Target, a 4Fe-4S ferredoxin-type domain-containing protein from Chloroflexota: MEISGQRLMSENNGVFIRVDIEESLNEDTELCKLLVESCPVDIFALGDADELTTVAENLDECTLCDICTDAAPGQVQIVKLYRE

Starting antibody Fv: VH: QVQLQQSDAELVKPGASVKISCKASGYTSTYYIMHWVKQKPEQGLEWIGYIIVFRGIAKYNEKFKGKATLTADKSSSTAYMQLNSLTSEDSAVYFCKMNSRGYWGQGTTLTVSS VL: DIVMTQSQKFMSTSLGNRVSVTCKASQNVGNGLAWFQQKPGQSPKTLIYSASNRASGVPDRFTGSGSGTDFTLTINNVQSEDLAEYFCQQLGSMPYTFGGGTKLEIK

Modelled complex:
Amino acid sequence: MEISGQRLMSENNGVFIRVDIEESLNEDTELCKLLVESCPVDIFALGDADELTTVAENLDECTLCDICTDAAPGQVQIVKLYRE
Amino acid sequence: QVQLQQSDAELVKPGASVKISCKASGYTSTYYIMHWVKQKPEQGLEWIGYIIVFRGIAKYNEKFKGKATLTADKSSSTAYMQLNSLTSEDSAVYFCKMNSRGYWGQGTTLTVSS
Amino acid sequence: DIVMTQSQKFMSTSLGNRVSVTCKASQNVGNGLAWFQQKPGQSPKTLIYSASNRASGVPDRFTGSGSGTDFTLTINNVQSEDLAEYFCQQLGSMPYTFGGGTKLEIK
């Protein structure tokens, strides 16, 4: 069995949401910093290379407030994993 | 280092409009969100809304829709709040605040008096 | 709207003591809770964000705790400059409502 070097998409999954982050966002370090500082429930962090990552233990605190998706349209998306 | 400078105190008559400004200095990026907060003496604080300065997108507390209009000029790093149809209930100190973790402006006192 | 209740409007303490300011939300706000300090005649200053994280430059004698509906700001080793009013604000759901405030007096 061959193990590929691909990024694991499920690292951005909580129980109730998935955070989809477009790779081009990491070219804009200042926008990434804003996303970390603007999330009211602190679901974002910067990785070692200043890339946008998520804080796994906080993901299900997301209130769907739209701040991150309005600030970074087409680059950050919050996907509900549950039926309303 | 980063400072939010608000416009001077205003004394106005009922029915008028005012436009309060909040200029960010010591920081050259437009990547910030400006919140606005109302404080009446002994009555506490009310959140009015925010504007995503670099997108021009504003969200409002429903209580302030129609009363407040939030705008921004990213070339001058200035956010604005316009308050319309003023009554004595609008007399308060108004603050701007940068981001959820950030700095507060010094406040702008609005007095609505006949 | 989520109602934020700070049940004690006034508190009095002595230098060096520990005090706890409480804040209760009418609905679950997760960790979307901030604490602010407002000294007489000044604008507010952010102390705590996301329930427990200290803002830059805030002394470590200030700590935030709690999640969901019950939150506490603890001030250890109270200093004379801590004379202020303390407010909580929930940022879990718009509109982002504030507590009524707690005024701390230092004897």
């Amino acid at each position: 069995m061959e193990i590929s070097g691909q990024r694991l998409m499920s690292e951005n999954n909580g129980v109730f949401i998935r955070v989809d982050i477009e790779e081009s966002l990491n070219e804009d370090t200042e926008l990434c910093k804003l996303l970390v500082e603007s999330c009211p429930v602190d679901i974002f962090a910067l990785g070692d290379a200043d890339e946008l990552t998520t804080v796994a233990e906080n993901l299900d605190e997301c209130t769907l407030c739209d701040i991150c998706t309005d600030a970074a349209p087409g680059q950050v998306q919050i996907v509900k994993l549950y039926r309303e | 280092q980063v400072q939010l400078q608000q416009s001077d105190a205003e004394l106005v008559k009922p029915g008028a409009s005012v436009k309060i400004s909040c200029k960010a200095s010591g920081y050259t990026s437009t990547y910030y969100i400006m919140h606005w907060v109302k404080q009446k003496p002994e009555q506490g604080l009310e959140w009015i809304g925010y504007i995503i300065v670099f997108r021009g997108i504003a969200k409002y507390n429903e209580k302030f829709k129609g009363k407040a209009t939030l705008t921004a000029d990213k070339s001058s790093s200035t956010a604005y709040m316009q308050l319309n149809s003023l009554t004595s209930e609008d007399s308060a100190v108004y603050f701007c605040k940068m981001n959820s973790r950030g700095y507060w402006g010094q406040g702008t006192t609005l007095t609505v008096s006949s | 709207d989520i109602v934020m209740t700070q049940s004690q409007k006034f508190m009095s303490t002595s230098l060096g003591n520990r005090v706890s300011v409480t804040c209760k939300a009418s609905q679950n706000v997760g960790n979307g809770l901030a604490w602010f300090q407002q000294k007489p005649g000044q604008s507010p200053k952010t102390l705590i964000y996301s329930a427990s994280n200290r803002a830059s430059g805030v002394p470590d004698r200030f700590t935030g705790s709690g999640s969901g509906t019950d939150f506490t700001l603890t001030i250890n080793n109270v200093q004379s400059e801590d004379l202020a009013e303390y407010f909580c604000q929930q940022l879990g759901s718009m509109p982002y409502t504030f507590g009524g405030g707690t005024k701390l007096e230092i004897k």

Binder residues are marked HC (heavy chain) or LC (light chain) and numbered sequentially along each chain; unmarked residues belong to the target. All structures and binding changes were computed, not measured.

The site was acidic, with hydrophobic patches. The HC met helical residues around Leu31, Leu34, Glu37, Ile67 and Asp70, while the LC faced loops at Pro40–Asp42 and Thr63, along with Glu61. Each trial was compared with the reference, the best design up to that point.

## Trial 1

Mutating HC tyrosine 31 to proline and HC arginine 55 to lysine seemed, in the model, to strongly disfavor complex formation. No reliable pose emerged. In CDR-H1, HC Tyr31 had hydrogen-bonded to Asp28 and lain against Glu30, Leu31 and Leu34, a span proline probably could not cover. In CDR-H2, HC Arg55 had bonded to the Ala71 backbone.

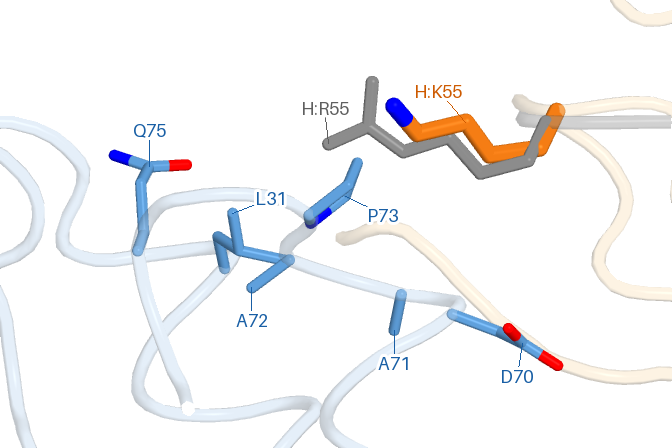
HC arginine 55 to lysine, overlaid on the reference pose near Ala71 and Pro73, with the old side chain gray, the new orange and target residues blue. Each close-up shows one of several predicted models, with close polar atoms joined by dashes; the discussion ignores those that don't recur across predictions.

## Trial 2

HC arginine 55 to lysine, LC leucine 91 to tyrosine and LC glycine 92 to serine together were a large predicted loss for binding. The complex could not be placed confidently. In CDR-L3, LC Leu91 had rested on Pro40 and the LC Gly92 backbone had bonded to Thr63. Larger residues may have crowded these contacts, although the lysine could also have been responsible.

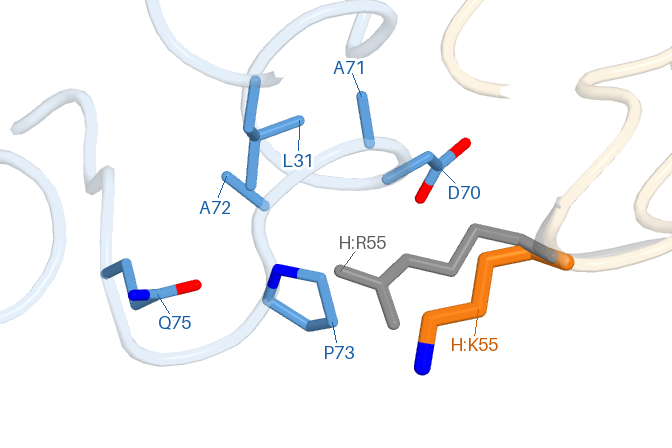
HC arginine 55 to lysine, overlaid on the reference pose beside Ala71 and Pro73.

## Trial 3

Following mutation of HC lysine 59 to arginine, LC serine 50 to arginine and LC leucine 91 to threonine, the target was expected to be bound less well. HC Arg59 kept the Asp70 salt bridge and added Asp66, while LC Arg50 paired with Asp42. However, LC Thr91 only grazed Pro40, LC Asn53 lost its bond to Asp42, and HC Phe54 left Ala71. The new charge pairs apparently did not compensate.

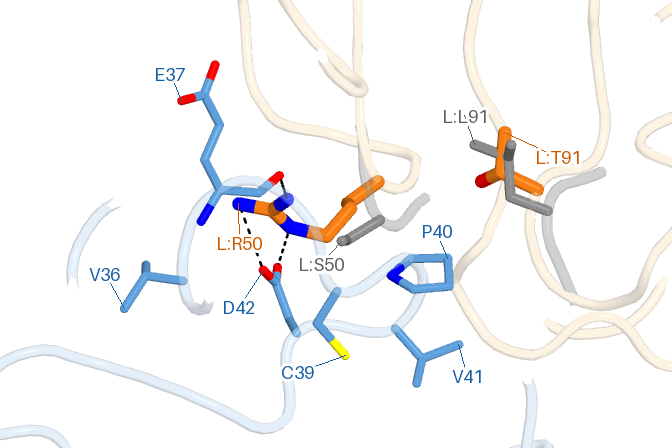
LC serine 50 to arginine and leucine 91 to threonine, near Pro40, Val41 and Asp42.

## Trial 4

Relative to the reference, HC asparagine 99 to leucine with LC glycine 30 to arginine was predicted to favor complex formation. In CDR-L1, where glycine had scarcely reached Glu61, LC Arg30 packed against it and bonded to its backbone, plausibly explaining the gain. HC Leu99, like the asparagine, only brushed Leu34 and Glu37, and HC Ser100 lost its bond to the Glu37 backbone. This design became the reference.

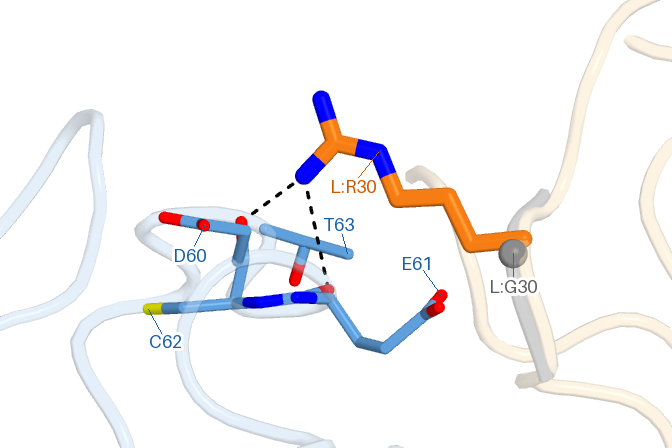
LC glycine 30 to arginine, beside Asp60, Glu61 and Thr63.

## Trial 5

HC tyrosine 31 to asparagine, HC isoleucine 52 to valine, HC arginine 101 to tyrosine and LC arginine 30 to tyrosine were a large computed loss. No dependable pose remained. Both arginines had bonded to target backbone, and HC Arg101 in CDR-H3 had formed a salt bridge with Asp42, which tyrosine cannot do. The smaller residues probably also weakened packing on Leu31, Leu34 and Ala71.

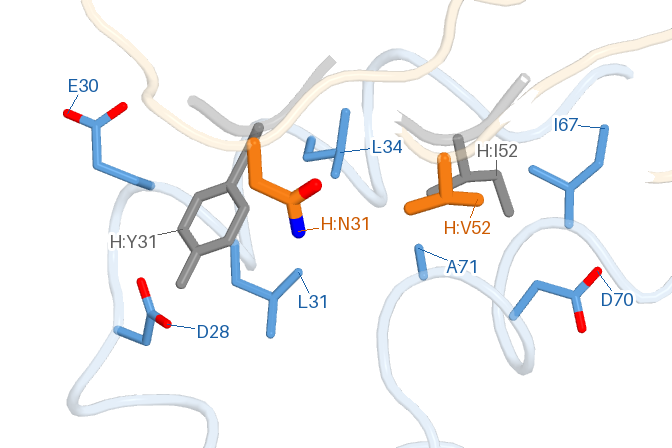
HC tyrosine 31 to asparagine and isoleucine 52 to valine, near Asp28, Leu34 and Asp70.

## Trial 6

With HC arginine 55 to tyrosine, LC asparagine 31 to lysine, LC glycine 92 to alanine and LC tyrosine 96 to phenylalanine, the target was predicted to be bound better. HC Tyr55 kept the Pro73 contact but gave up Ala71. LC Lys31 engaged acidic Glu61 instead of Val41. Two faint contacts firmed up: LC Ala92 packed and backbone-bonded to Thr63, and nonpolar LC Phe96 settled against Cys65 and Ile67.

Elsewhere, HC Tyr50 gained a bond to Asp70 and HC Ile33 reached Leu34, while HC Phe54 lost its packing. No single mutation could be credited, and all four were carried forward.

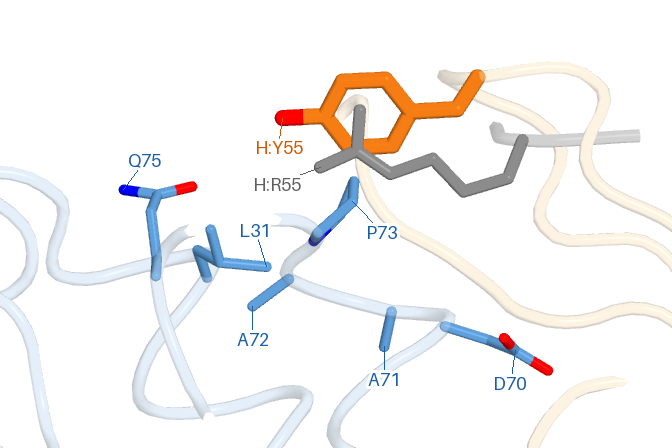
HC arginine 55 to tyrosine, beside Ala71 and Pro73.

## Trial 7

HC tyrosine 31 to lysine, HC tyrosine 50 to serine, HC isoleucine 52 to valine and LC alanine 92 to proline were modelled as strongly disfavoring the complex. The pose became uncertain. Serine was probably too short to replace HC Tyr50 on Ile67 and Asp70, proline lacks a backbone NH to offer Thr63, and lysine, despite the acidic neighbors, offered no ring to Leu31 and Leu34.

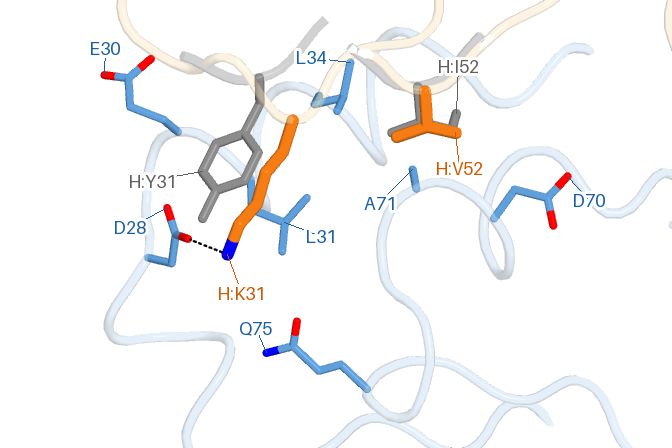
HC tyrosine 31 to lysine and isoleucine 52 to valine, near Asp28, Leu31 and Asp70.

## Trial 8

HC tyrosine 31 to valine, HC isoleucine 33 to leucine, HC tyrosine 55 to aspartate and LC glycine 32 to leucine were a large predicted loss. No trustworthy arrangement was found. Valine could not reproduce the bond to Asp28, and aspartate replaced the ring on Pro73 with a charge the target may have repelled. The leucines, near Leu34 and Pro40 respectively, could not be judged separately.

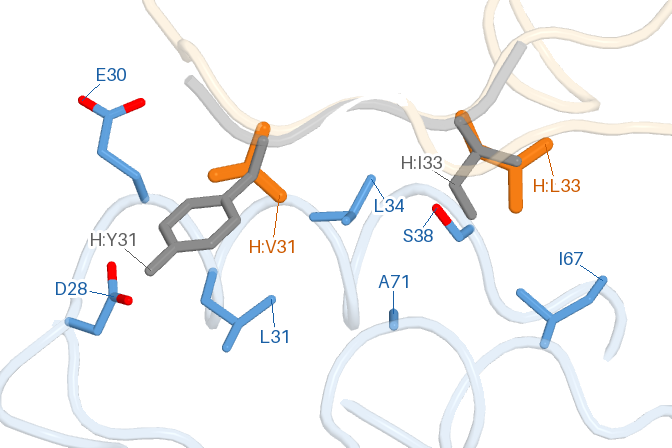
HC tyrosine 31 to valine and isoleucine 33 to leucine, near Asp28, Leu31 and Leu34.

## Trial 9

After HC tyrosine 50 to threonine, LC arginine 30 to phenylalanine and LC asparagine 53 to aspartate, much weaker binding was expected. The model gave no firm pose. LC Arg30 had by then bonded to the Asp60 backbone, which a phenyl ring cannot do. Aspartate likely opposed Asp42, formerly the bonding partner of LC Asn53, and threonine removed the ring from Ile67.

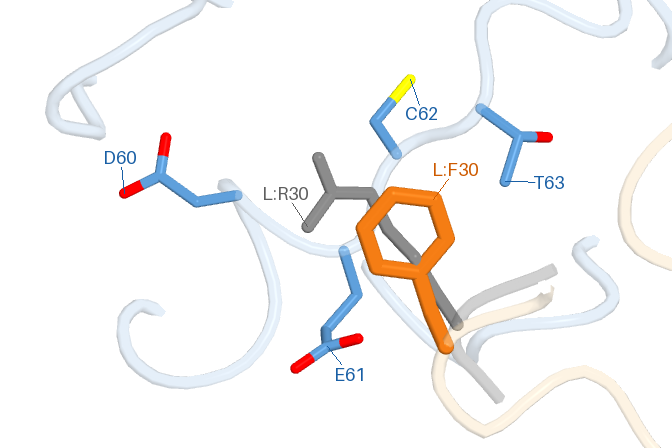
LC arginine 30 to phenylalanine, beside Asp60, Glu61 and Thr63.

## Trial 10

HC isoleucine 57 to valine, HC serine 100 to lysine and LC phenylalanine 96 to tyrosine appeared in the prediction to disfavor the complex strongly. HC Lys100 bonded to the Val36 and Cys39 backbones and paired with Asp42, but HC Arg101 switched from Asp42 to Glu37, suggesting competition for one carboxylate. HC Val57 no longer held Asp70 or Pro73, and LC Tyr96 kept Ile67 but lost Cys65.

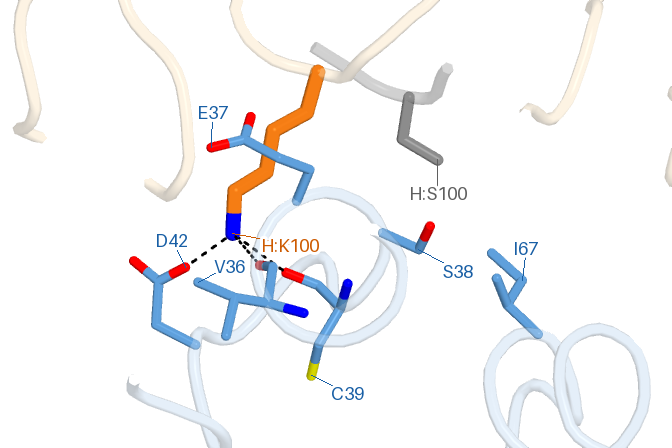
HC serine 100 to lysine, near Val36, Cys39 and Asp42.

## Trial 11

HC tyrosine 50 to leucine with LC alanine 92 to valine was a large computed loss. The binder had no well-defined placement. Leucine retained hydrophobicity for Ile67 but lacked the hydroxyl for Asp70, and branched valine may have fitted poorly against Thr63.

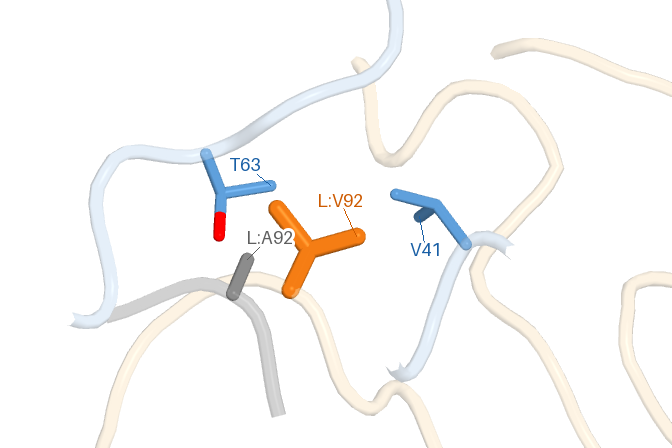
LC alanine 92 to valine, beside Val41 and Thr63.

## Trial 12

Following HC tyrosine 55 to arginine and LC lysine 31 to asparagine, the target was predicted to be bound far less well. Both mutations restored starting residues. HC Arg55 regained its Ala71 bond and HC Phe54 its packing, but LC Asn31 left Glu61 and only skimmed Pro40 and Val41. Contacts elsewhere with Glu30, Asp70 and Pro73 also lapsed. At least one of the replaced residues therefore seemed important.

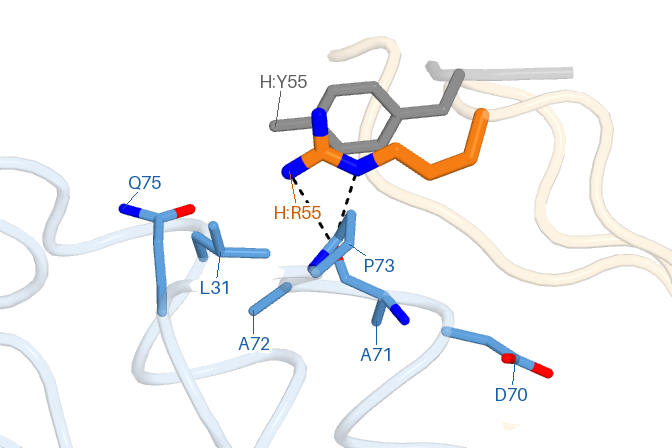
HC tyrosine 55 to arginine, beside Ala71 and Pro73.

## Trial 13

HC isoleucine 57 to leucine, HC serine 100 to threonine and LC glycine 32 to alanine were computed to favor complex formation. Where serine had made little contact, HC Thr100 packed against Ser38 and bonded to its backbone, perhaps the main benefit. HC Leu57 kept Asp70 but lost Pro73, LC Ala32 remained peripheral, and LC Ser50 lost a bond to Asp42. This design became the reference.

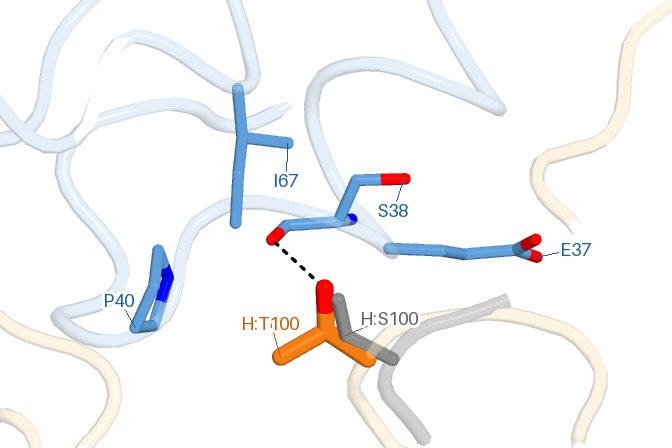
HC serine 100 to threonine, near Glu37, Ser38 and Pro40.

## Trial 14

HC tyrosine 31 to glutamine, HC arginine 101 to valine, LC valine 29 to glutamine and LC serine 50 to tyrosine were a large predicted loss. HC Gln31 preserved the Asp28 bond and Leu31 contact but lost Glu30 and Leu34, suggesting that hydrogen bonding could not replace the ring. HC Val101 forfeited the Asp42 salt bridge and backbone bonds to Val36 and Glu37. LC Tyr50 traded a Pro40 backbone bond for one to Asn58 and broader packing, while LC Gln29 stayed marginal.

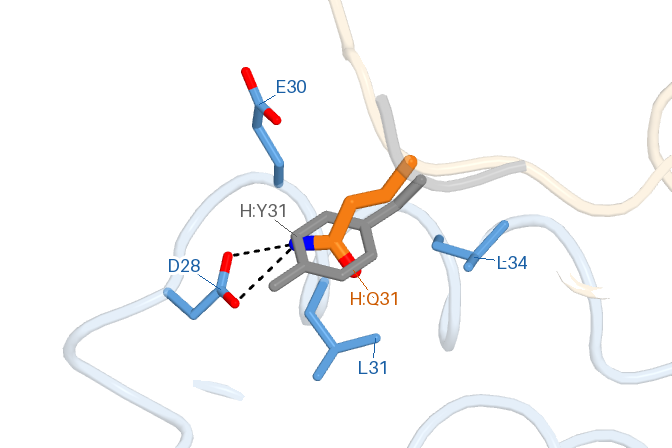
HC tyrosine 31 to glutamine, near Asp28, Glu30, Leu31 and Leu34.

## Trial 15

With HC isoleucine 33 to asparagine, HC tyrosine 50 to asparagine, LC arginine 30 to serine and LC alanine 92 to histidine, far weaker binding was expected. No convincing pose resulted. The asparagines put polar groups where nonpolar surfaces had met Leu34 and Ile67. Serine probably could not reach Asp60, and histidine may have crowded Thr63.

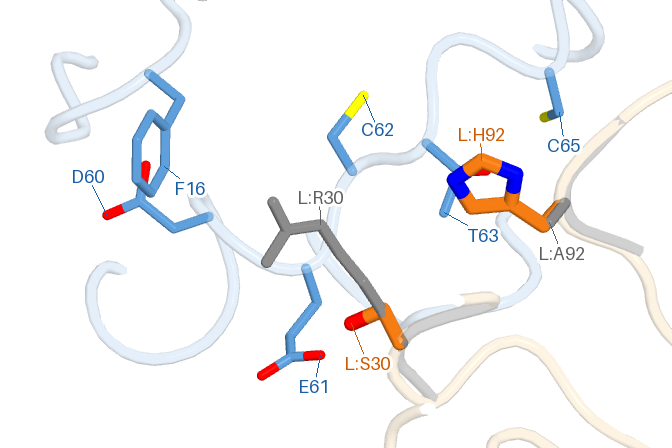
LC arginine 30 to serine and alanine 92 to histidine, overlaid on the reference pose near Asp60, Glu61 and Thr63.

## Best design and target preferences

The best design came from trial 13: VH: QVQLQQSDAELVKPGASVKISCKASGYTSTYYIMHWVKQKPEQGLEWIGYIIVFYGLAKYNEKFKGKATLTADKSSSTAYMQLNSLTSEDSAVYFCKMLTRGYWGQGTTLTVSS VL: DIVMTQSQKFMSTSLGNRVSVTCKASQNVRKALAWFQQKPGQSPKTLIYSASNRASGVPDRFTGSGSGTDFTLTINNVQSEDLAEYFCQQLASMPFTFGGGTKLEIK

It combined the mutations of trials 4, 6 and 13, had a confidently modelled interface, and was predicted to bind far better than the starting design.

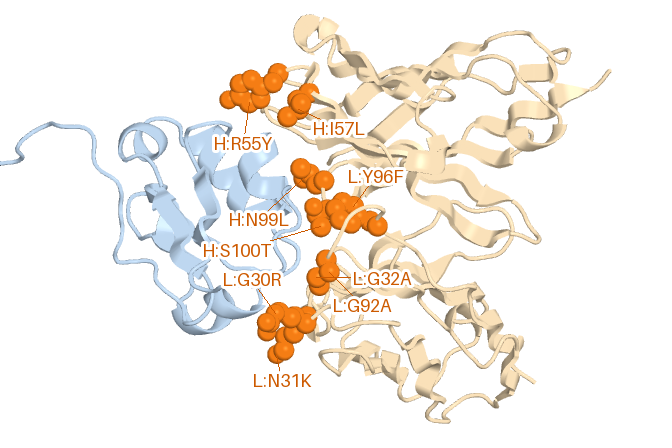
The final complex, with the target pale blue, the binder pale orange and side chains changed from the start as orange spheres.

Because mutations were tested in groups, individual preferences remained inferences. The predictions favored tyrosines at HC 31 and HC 50, each pairing a hydrogen bond (Asp28, Asp70) with hydrophobic packing (Leu31 and Leu34, Ile67). They favored basic residues facing the acidic regions: HC Arg101 at Asp42, HC Lys59 at Asp70, and LC Arg30 and Lys31 around Asp60 and Glu61. Close packing came from HC Tyr55 on Pro73, LC Leu91 on Pro40 and LC Phe96 on Cys65 and Ile67, with compact HC Thr100 at Ser38 and LC Ala92 at Thr63.

The predictions disfavored designs that replaced the tyrosine at HC 31 or HC 50, removed HC Arg101 or LC Arg30, exceeded alanine's size at LC 92, introduced aspartates, or added positive charge near Asp42 while sacrificing packing.